# Mutating a minibinder against a helical face of EspC

A helical surface with no obvious chemical theme is an awkward thing to bind. This site on the excreted virulence factor EspC, a type VII (ESX) secretion protein from Streptomyces, mixes arginines, polar groups, hydrophobic side chains and exposed glycine backbone. A binder has to accommodate all of them within a small area.

Target sequence: MTDPSTYPVRLAEDIASLIETLHEHLCQATRAEAGEILGTVLDPEDGVLSRLTDLLGTGSRFAQNQAHNGMLPPEVCLAMGRTVNELNSVGEDLAEPVDSFKKVAAQPSATHAFPPKPAASAMVVRRSR

Starting minibinder, 63 residues: DRVLAPQPDEEGPWYYLVRSGRRLYLDIFYDGAANRFPVGSEKLTAKERVAARELIAAALAAQ

The starting design met the site with its strands and a loop. A script chose the mutations, applying each round to the working design, the best one so far. All structures and binding changes here were predicted by a computational model, and none was observed experimentally.

## Round 1: F to Y at position 37, V to T at position 39

Neither binder residue, F37 in strand 4 or V39 in a loop, had steady contact with the target. The double mutant was predicted to be a better binder and became the working design. Y37 and T39 also stayed off the target, so contacts did not explain the gain.

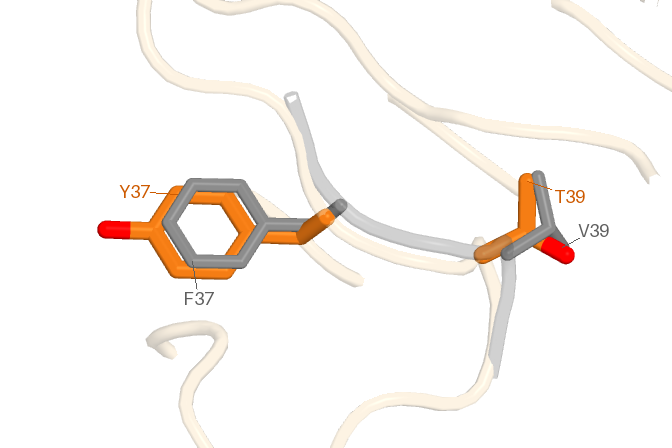
F to Y at position 37 and V to T at position 39, with old side chains gray and new ones orange; target residues, otherwise blue, are too distant to be drawn. The close-ups each come from a single predicted structure, whose polar contacts are dashed; the text follows the consensus of the predictions, so the two can differ.

## Round 2: R to L at position 2, R to Q at position 36

Binder R2, in strand 1, grazed target E75. R36, in strand 4, lay against target R82 despite their like charges. The modelled interface was worse than the working design's, and both mutations were dropped.

Q36 still packed on R82, while L2 had no steady partner. Binder V3 gained contact with target L78 but lost its backbone hydrogen bond to E75, and binder D27 formed a salt bridge with R82. Disturbing strand 1 may have outweighed any relief of repulsion.

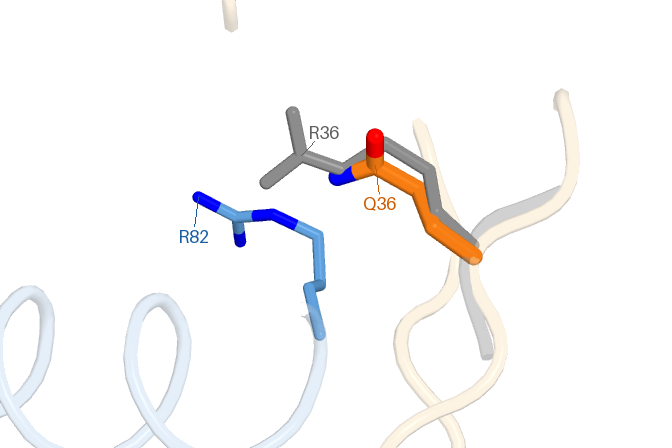
R to Q at position 36, beside target R82.

## Round 3: P to F at position 6, F to Y at position 29

Binder P6, in strand 1, had no steady target contact, while F29, in strand 3, rested on target S60, Q64 and G81. Predicted binding strength rose, and both mutations were carried forward.

Y29 hydrogen-bonded to the target's S60 side chain and to the backbone of S60 and R61, and packed on Q64, C77, L78 and G81. Binder W14 picked up contact with target H68, and F6 stayed off the target. Adding a hydroxyl while keeping the ring plausibly suited this partly polar patch, though neither mutation was tested alone.

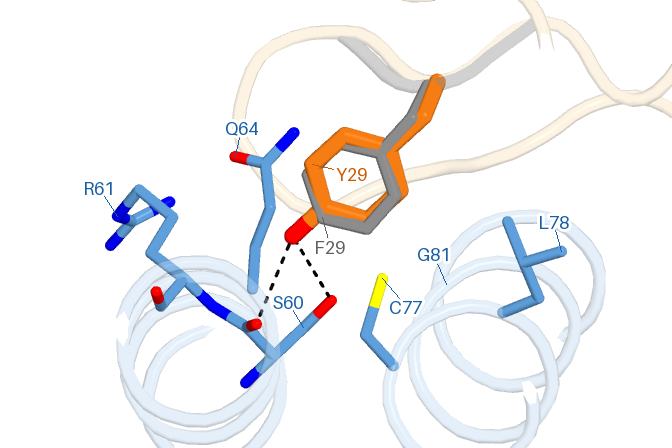
F to Y at position 29, among target S60, R61, Q64, C77, L78 and G81.

## Round 4: D to H at position 1, Y to D at position 29

Binder D1 formed a salt bridge with target R82, and Y29 bridged the patches around S60 and C77. The variant was predicted to be a far worse binder and was discarded. The model could not place it confidently. Aspartate probably lacked tyrosine's reach and packing surface, and losing the salt bridge may have contributed.

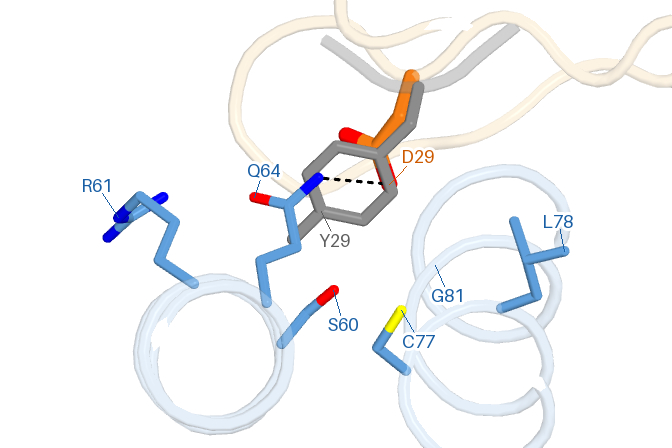
Y to D at position 29, with target S60, R61, Q64, C77, L78 and G81.

## Round 5: E to D at position 10

Binder E10, in strand 1, made no lasting target contact. The computed interface was about equal to that of the working design, which stayed unchanged. D10 also lay clear of the target, and shortening it while keeping the charge apparently mattered little.

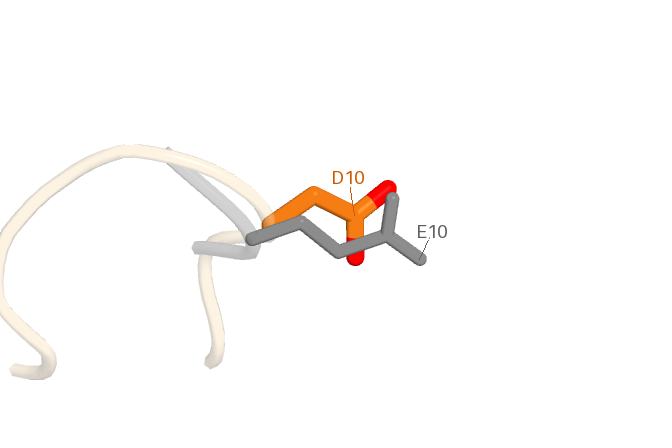
E to D at position 10, with no target residue near enough to draw.

## Round 6: V to L at position 18, Y to H at position 29

Binder V18, in strand 2, only brushed target L78, whereas Y29 both packed against the target and hydrogen-bonded to it. Predicted binding strength fell sharply, and the pair was rejected. No reliable complex emerged. Histidine is aromatic and polar but may be too short to reach S60 as tyrosine did; crowding by L18 was also possible.

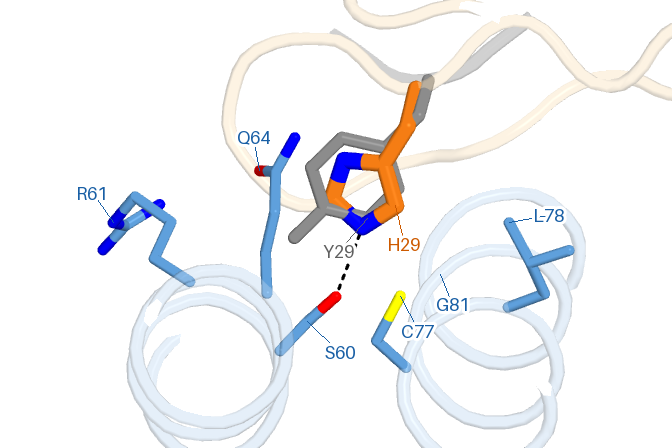
Y to H at position 29, with target S60, R61, Q64, C77, L78 and G81.

## Round 7: Y to A at position 16, D to S at position 27

Binder Y16 and D27, in strands 2 and 3, both packed on target L78. Y16 also hydrogen-bonded to Q64, and D27 paired with R82. This was probably a far worse binder, by prediction, and it was set aside. Its position on the target was uncertain. Shrinking both side chains likely uncovered L78 and removed the polar links on either side.

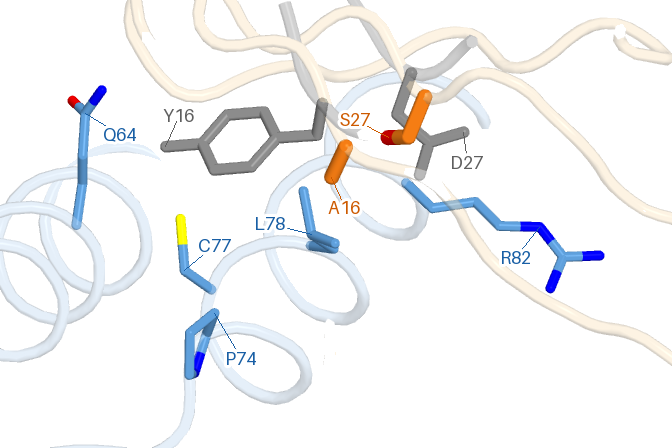
Y to A at position 16 and D to S at position 27, near target Q64, P74, C77, L78 and R82.

## Round 8: A to M at position 34

Binder A34, in strand 4, packed on target G81 and R82 and made a backbone-to-backbone hydrogen bond with G81. The modelled interface was much worse, so alanine stayed.

M34 kept those contacts and reached L78. However, binder D1 lost its salt bridge to R82, Y16 its hydrogen bond to Q64, and Y29 its bond to the R61 backbone. Glycine lets a partner approach a helix closely, and methionine's bulk probably shifted that close fit.

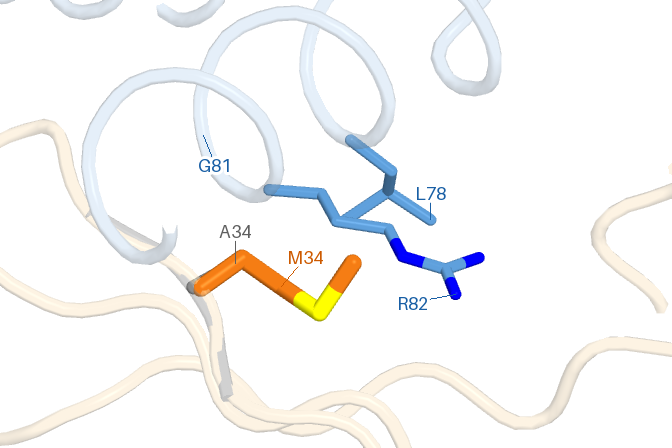
A to M at position 34, against target L78, G81 and R82.

## Round 9: Y to Q at position 29, R to G at position 36

Binder Y29 was hydrogen-bonded to target S60 and R61, and R36 leaned on R82. Expected binding strength was far below the working design's, and neither mutation was kept. The model found no convincing binding arrangement. Glutamine offers hydrogen bonds but no ring, and glycine could have loosened strand 4, so either might have been responsible.

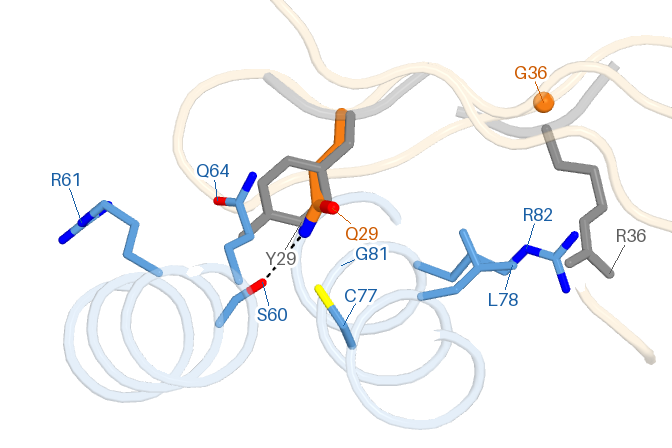
Y to Q at position 29 and R to G at position 36, with target S60, R61, Q64, C77, L78, G81 and R82.

## Round 10: D to L at position 1, A to R at position 33

Binder D1 paired with target R82, and A33, in strand 4, sat on V84 and N85. The prediction was for a worse binder, and the working design stood.

L1 packed on E75 instead. R33 kept alanine's contacts, reached N88 and hydrogen-bonded to N85. Meanwhile binder Y16 lost its bond to Q64 and Y29 came off L78. The new contacts apparently did not make up for these losses and the missing salt bridge.

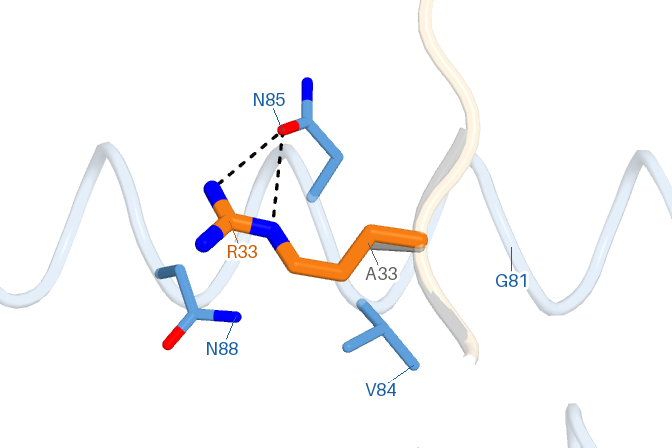
A to R at position 33, near target G81, V84, N85 and N88.

## Round 11: D to A at position 31

Binder D31, in the loop between strands 3 and 4, held target R61 through a salt bridge and a backbone hydrogen bond. The predicted interface was far worse, and the mutation was dropped. No dependable placement was found. Alanine removed both the charge and a polar group that might shape the loop, and this round could not separate the two.

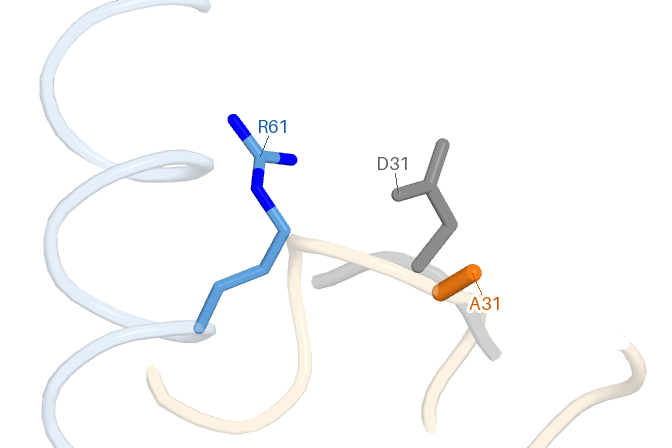
D to A at position 31, laid onto the working design's pose beside target R61.

## Round 12: D to N at position 31

The starting point was again binder D31, with its two links to target R61. Computed binding strength was roughly level with the working design's, so aspartate was retained.

N31 kept the backbone hydrogen bond without the salt bridge, and binder Y29 lost contact with target G81. The charge therefore looked dispensable. Aspartate and asparagine both suit tight turns, which may be what alanine failed to supply.

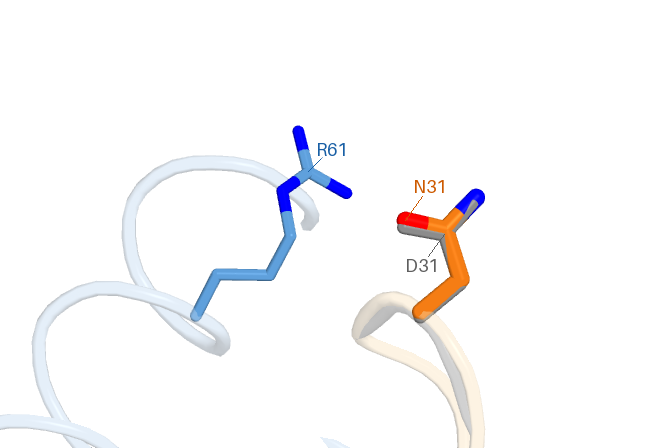
D to N at position 31, beside target R61.

## Round 13: Y to Q at position 29, D to Y at position 31

Binder Y29 and D31 both hydrogen-bonded to target R61, with Y29 also engaging S60 and its surroundings. The variant was predicted to bind far worse and was not kept. It had no trustworthy docked structure. Losing the ring at 29 and forcing a bulky residue into the turn were both plausible causes.

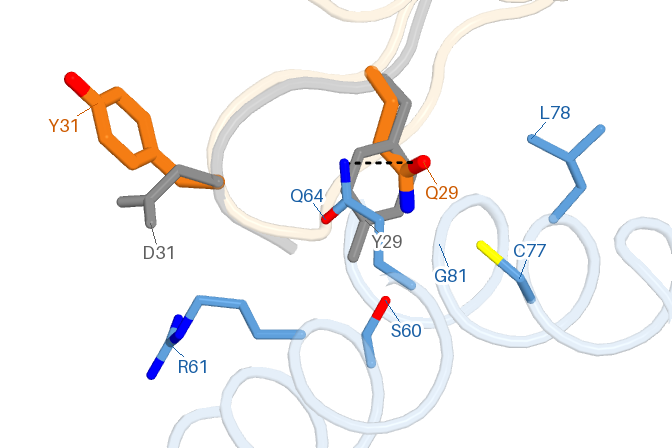
Y to Q at position 29 and D to Y at position 31, with target S60, R61, Q64, C77, L78 and G81.

## Round 14: W to L at position 14, R to D at position 36

Binder W14, in strand 2, packed on target H68, and R36 on R82. The modelled interface fell far short of the working design's, and both mutations were discarded. The binder could not be confidently positioned. Aspartate might have complemented R82, but any benefit was perhaps outweighed by lost tryptophan packing or by aspartate's poor fit in strands.

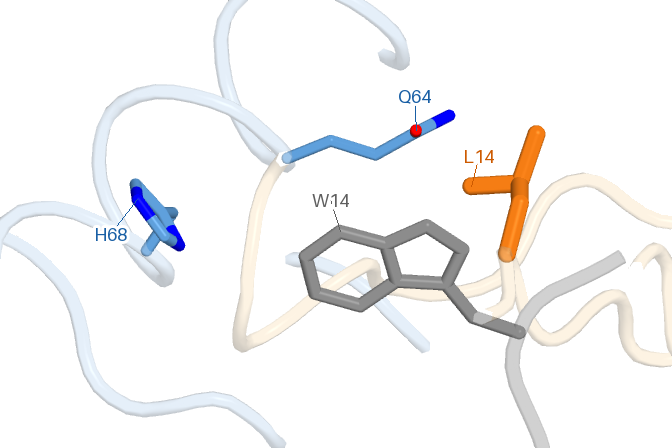
W to L at position 14, near target Q64 and H68.

## Round 15: D to G at position 31, A to N at position 33

Binder D31 engaged target R61, and A33 lay on V84 and N85. Predicted binding strength dropped steeply, leaving the working design in place. The model settled on no credible complex. Glycine may have made the turn too flexible, or asparagine may have sat poorly against V84.

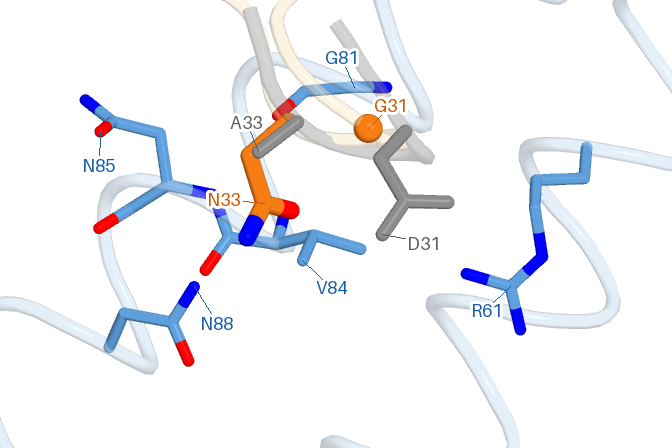
D to G at position 31 and A to N at position 33, laid onto the working design's pose near target R61, G81, V84, N85 and N88.

## Round 16: P to T at position 13

Binder P13, in strand 2, had no steady contact with the target. The mutant was predicted to be a better binder and became the working design.

T13 made no steady contact either, and binder Y29 lost its packing on target L78 and G81, so contacts did not account for the gain. Threonine favors strands and restores the backbone NH that proline lacks, which may have steadied the strand carrying W14 and Y16.

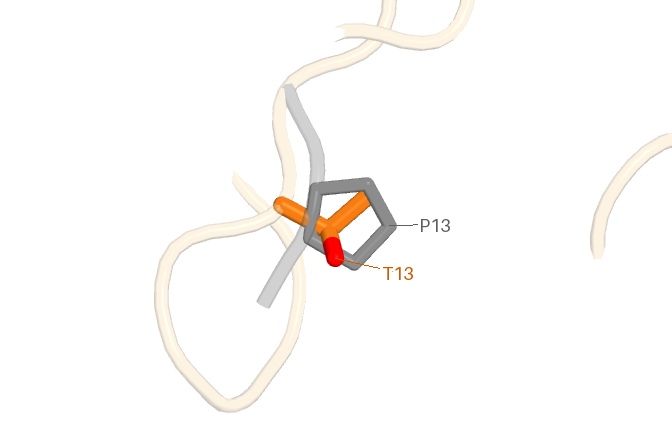
P to T at position 13, with no target residue near enough to draw.

## Round 17: A to Q at position 5, A to E at position 46

Binder A5, in strand 1, and A46, in the helix, were both off the interface. The computed interface was about as good as the working design's, and the mutations were not adopted. Neither new side chain engaged the target, consistent with the neutral result.

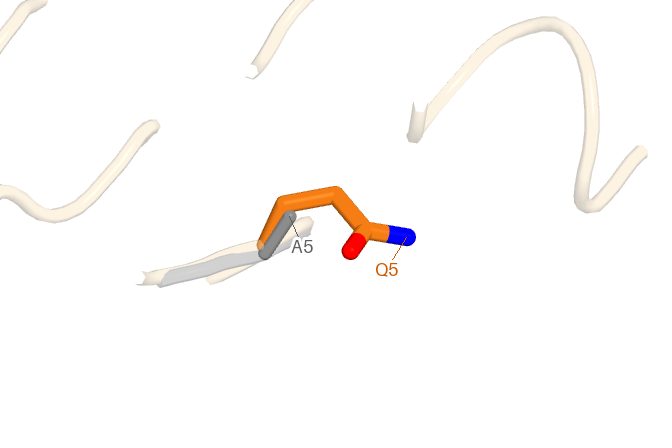
A to Q at position 5, with no target residue near enough to draw.

## Round 18: A to L at position 33

Binder A33 packed on target V84 and N85. Predicted binding strength was lower with leucine, so alanine remained. L33 touched V84 but lost N85. Together with the arginine and asparagine variants, this suggested that a small side chain fitted best here.

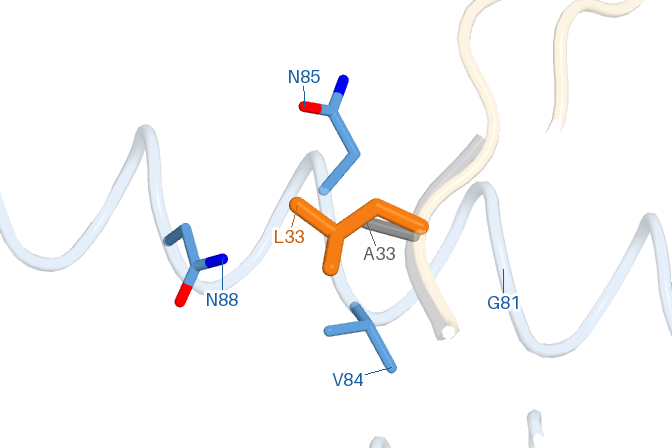
A to L at position 33, near target G81, V84, N85 and N88.

## Round 19: A to G at position 34

Binder A34 nestled against target G81 and R82, with its backbone bonded to G81. The glycine variant was predicted to be a far worse binder and was rejected. Its placement was unreliable. Removing the methyl group probably cost both packing and backbone rigidity. Since methionine also fared badly, the position seemed sensitive to size in both directions.

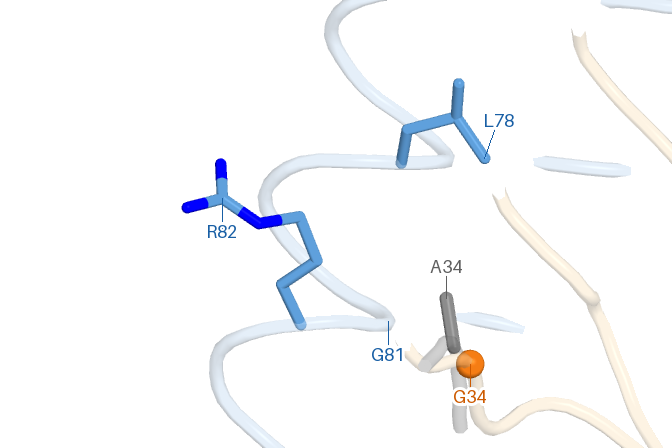
A to G at position 34, laid onto the working design's pose near target L78, G81 and R82.

## The resulting design

The best design came from round 16 and combined its T13 with Y37 and T39 from round 1 and F6 and Y29 from round 3. It was predicted to bind far better than the start, with a confidently modelled interface. Of the five new residues, only Y29 steadily touched the target.

Final sequence: DRVLAFQPDEEGTWYYLVRSGRRLYLDIYYDGAANRYPTGSEKLTAKERVAARELIAAALAAQ

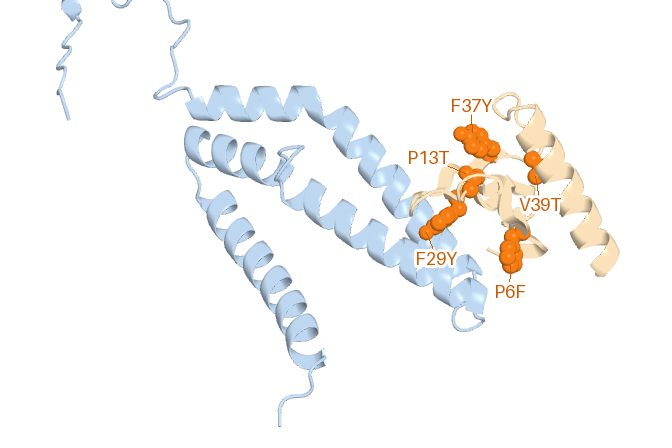
The whole final complex, with the target pale blue, the binder pale orange and side chains that differ from the start as orange spheres.

## What this target wants

The predictions favored tyrosine at binder position 29, packing on target Q64 and C77 while hydrogen-bonding to S60 and R61. Every variant with D, H or Q there fared far worse, though each carried a second mutation. They also favored aspartate or asparagine at 31, bonded through the backbone to R61, and alanine at 33 and 34, where the binder lay close against target G81, R82, V84 and N85.

Around this center, the best design kept W14 on target H68, Y16 on Q64, H68 and L78, D27 on L78, and D1 and R36 at R82. These were changed only in pairs, so their individual importance remained uncertain. Binder V3, G32 and N35 added hydrogen bonds to target E75, S60 and N85, respectively, but were never varied.

The predictions argued against bulk at 33 or 34, glycine at 34, alanine at 31, and giving up the aromatic side chains facing the target. Extra contacts did not guarantee a better predicted binder, while some mutations off the interface, such as threonine for proline at 13, were favored without adding any.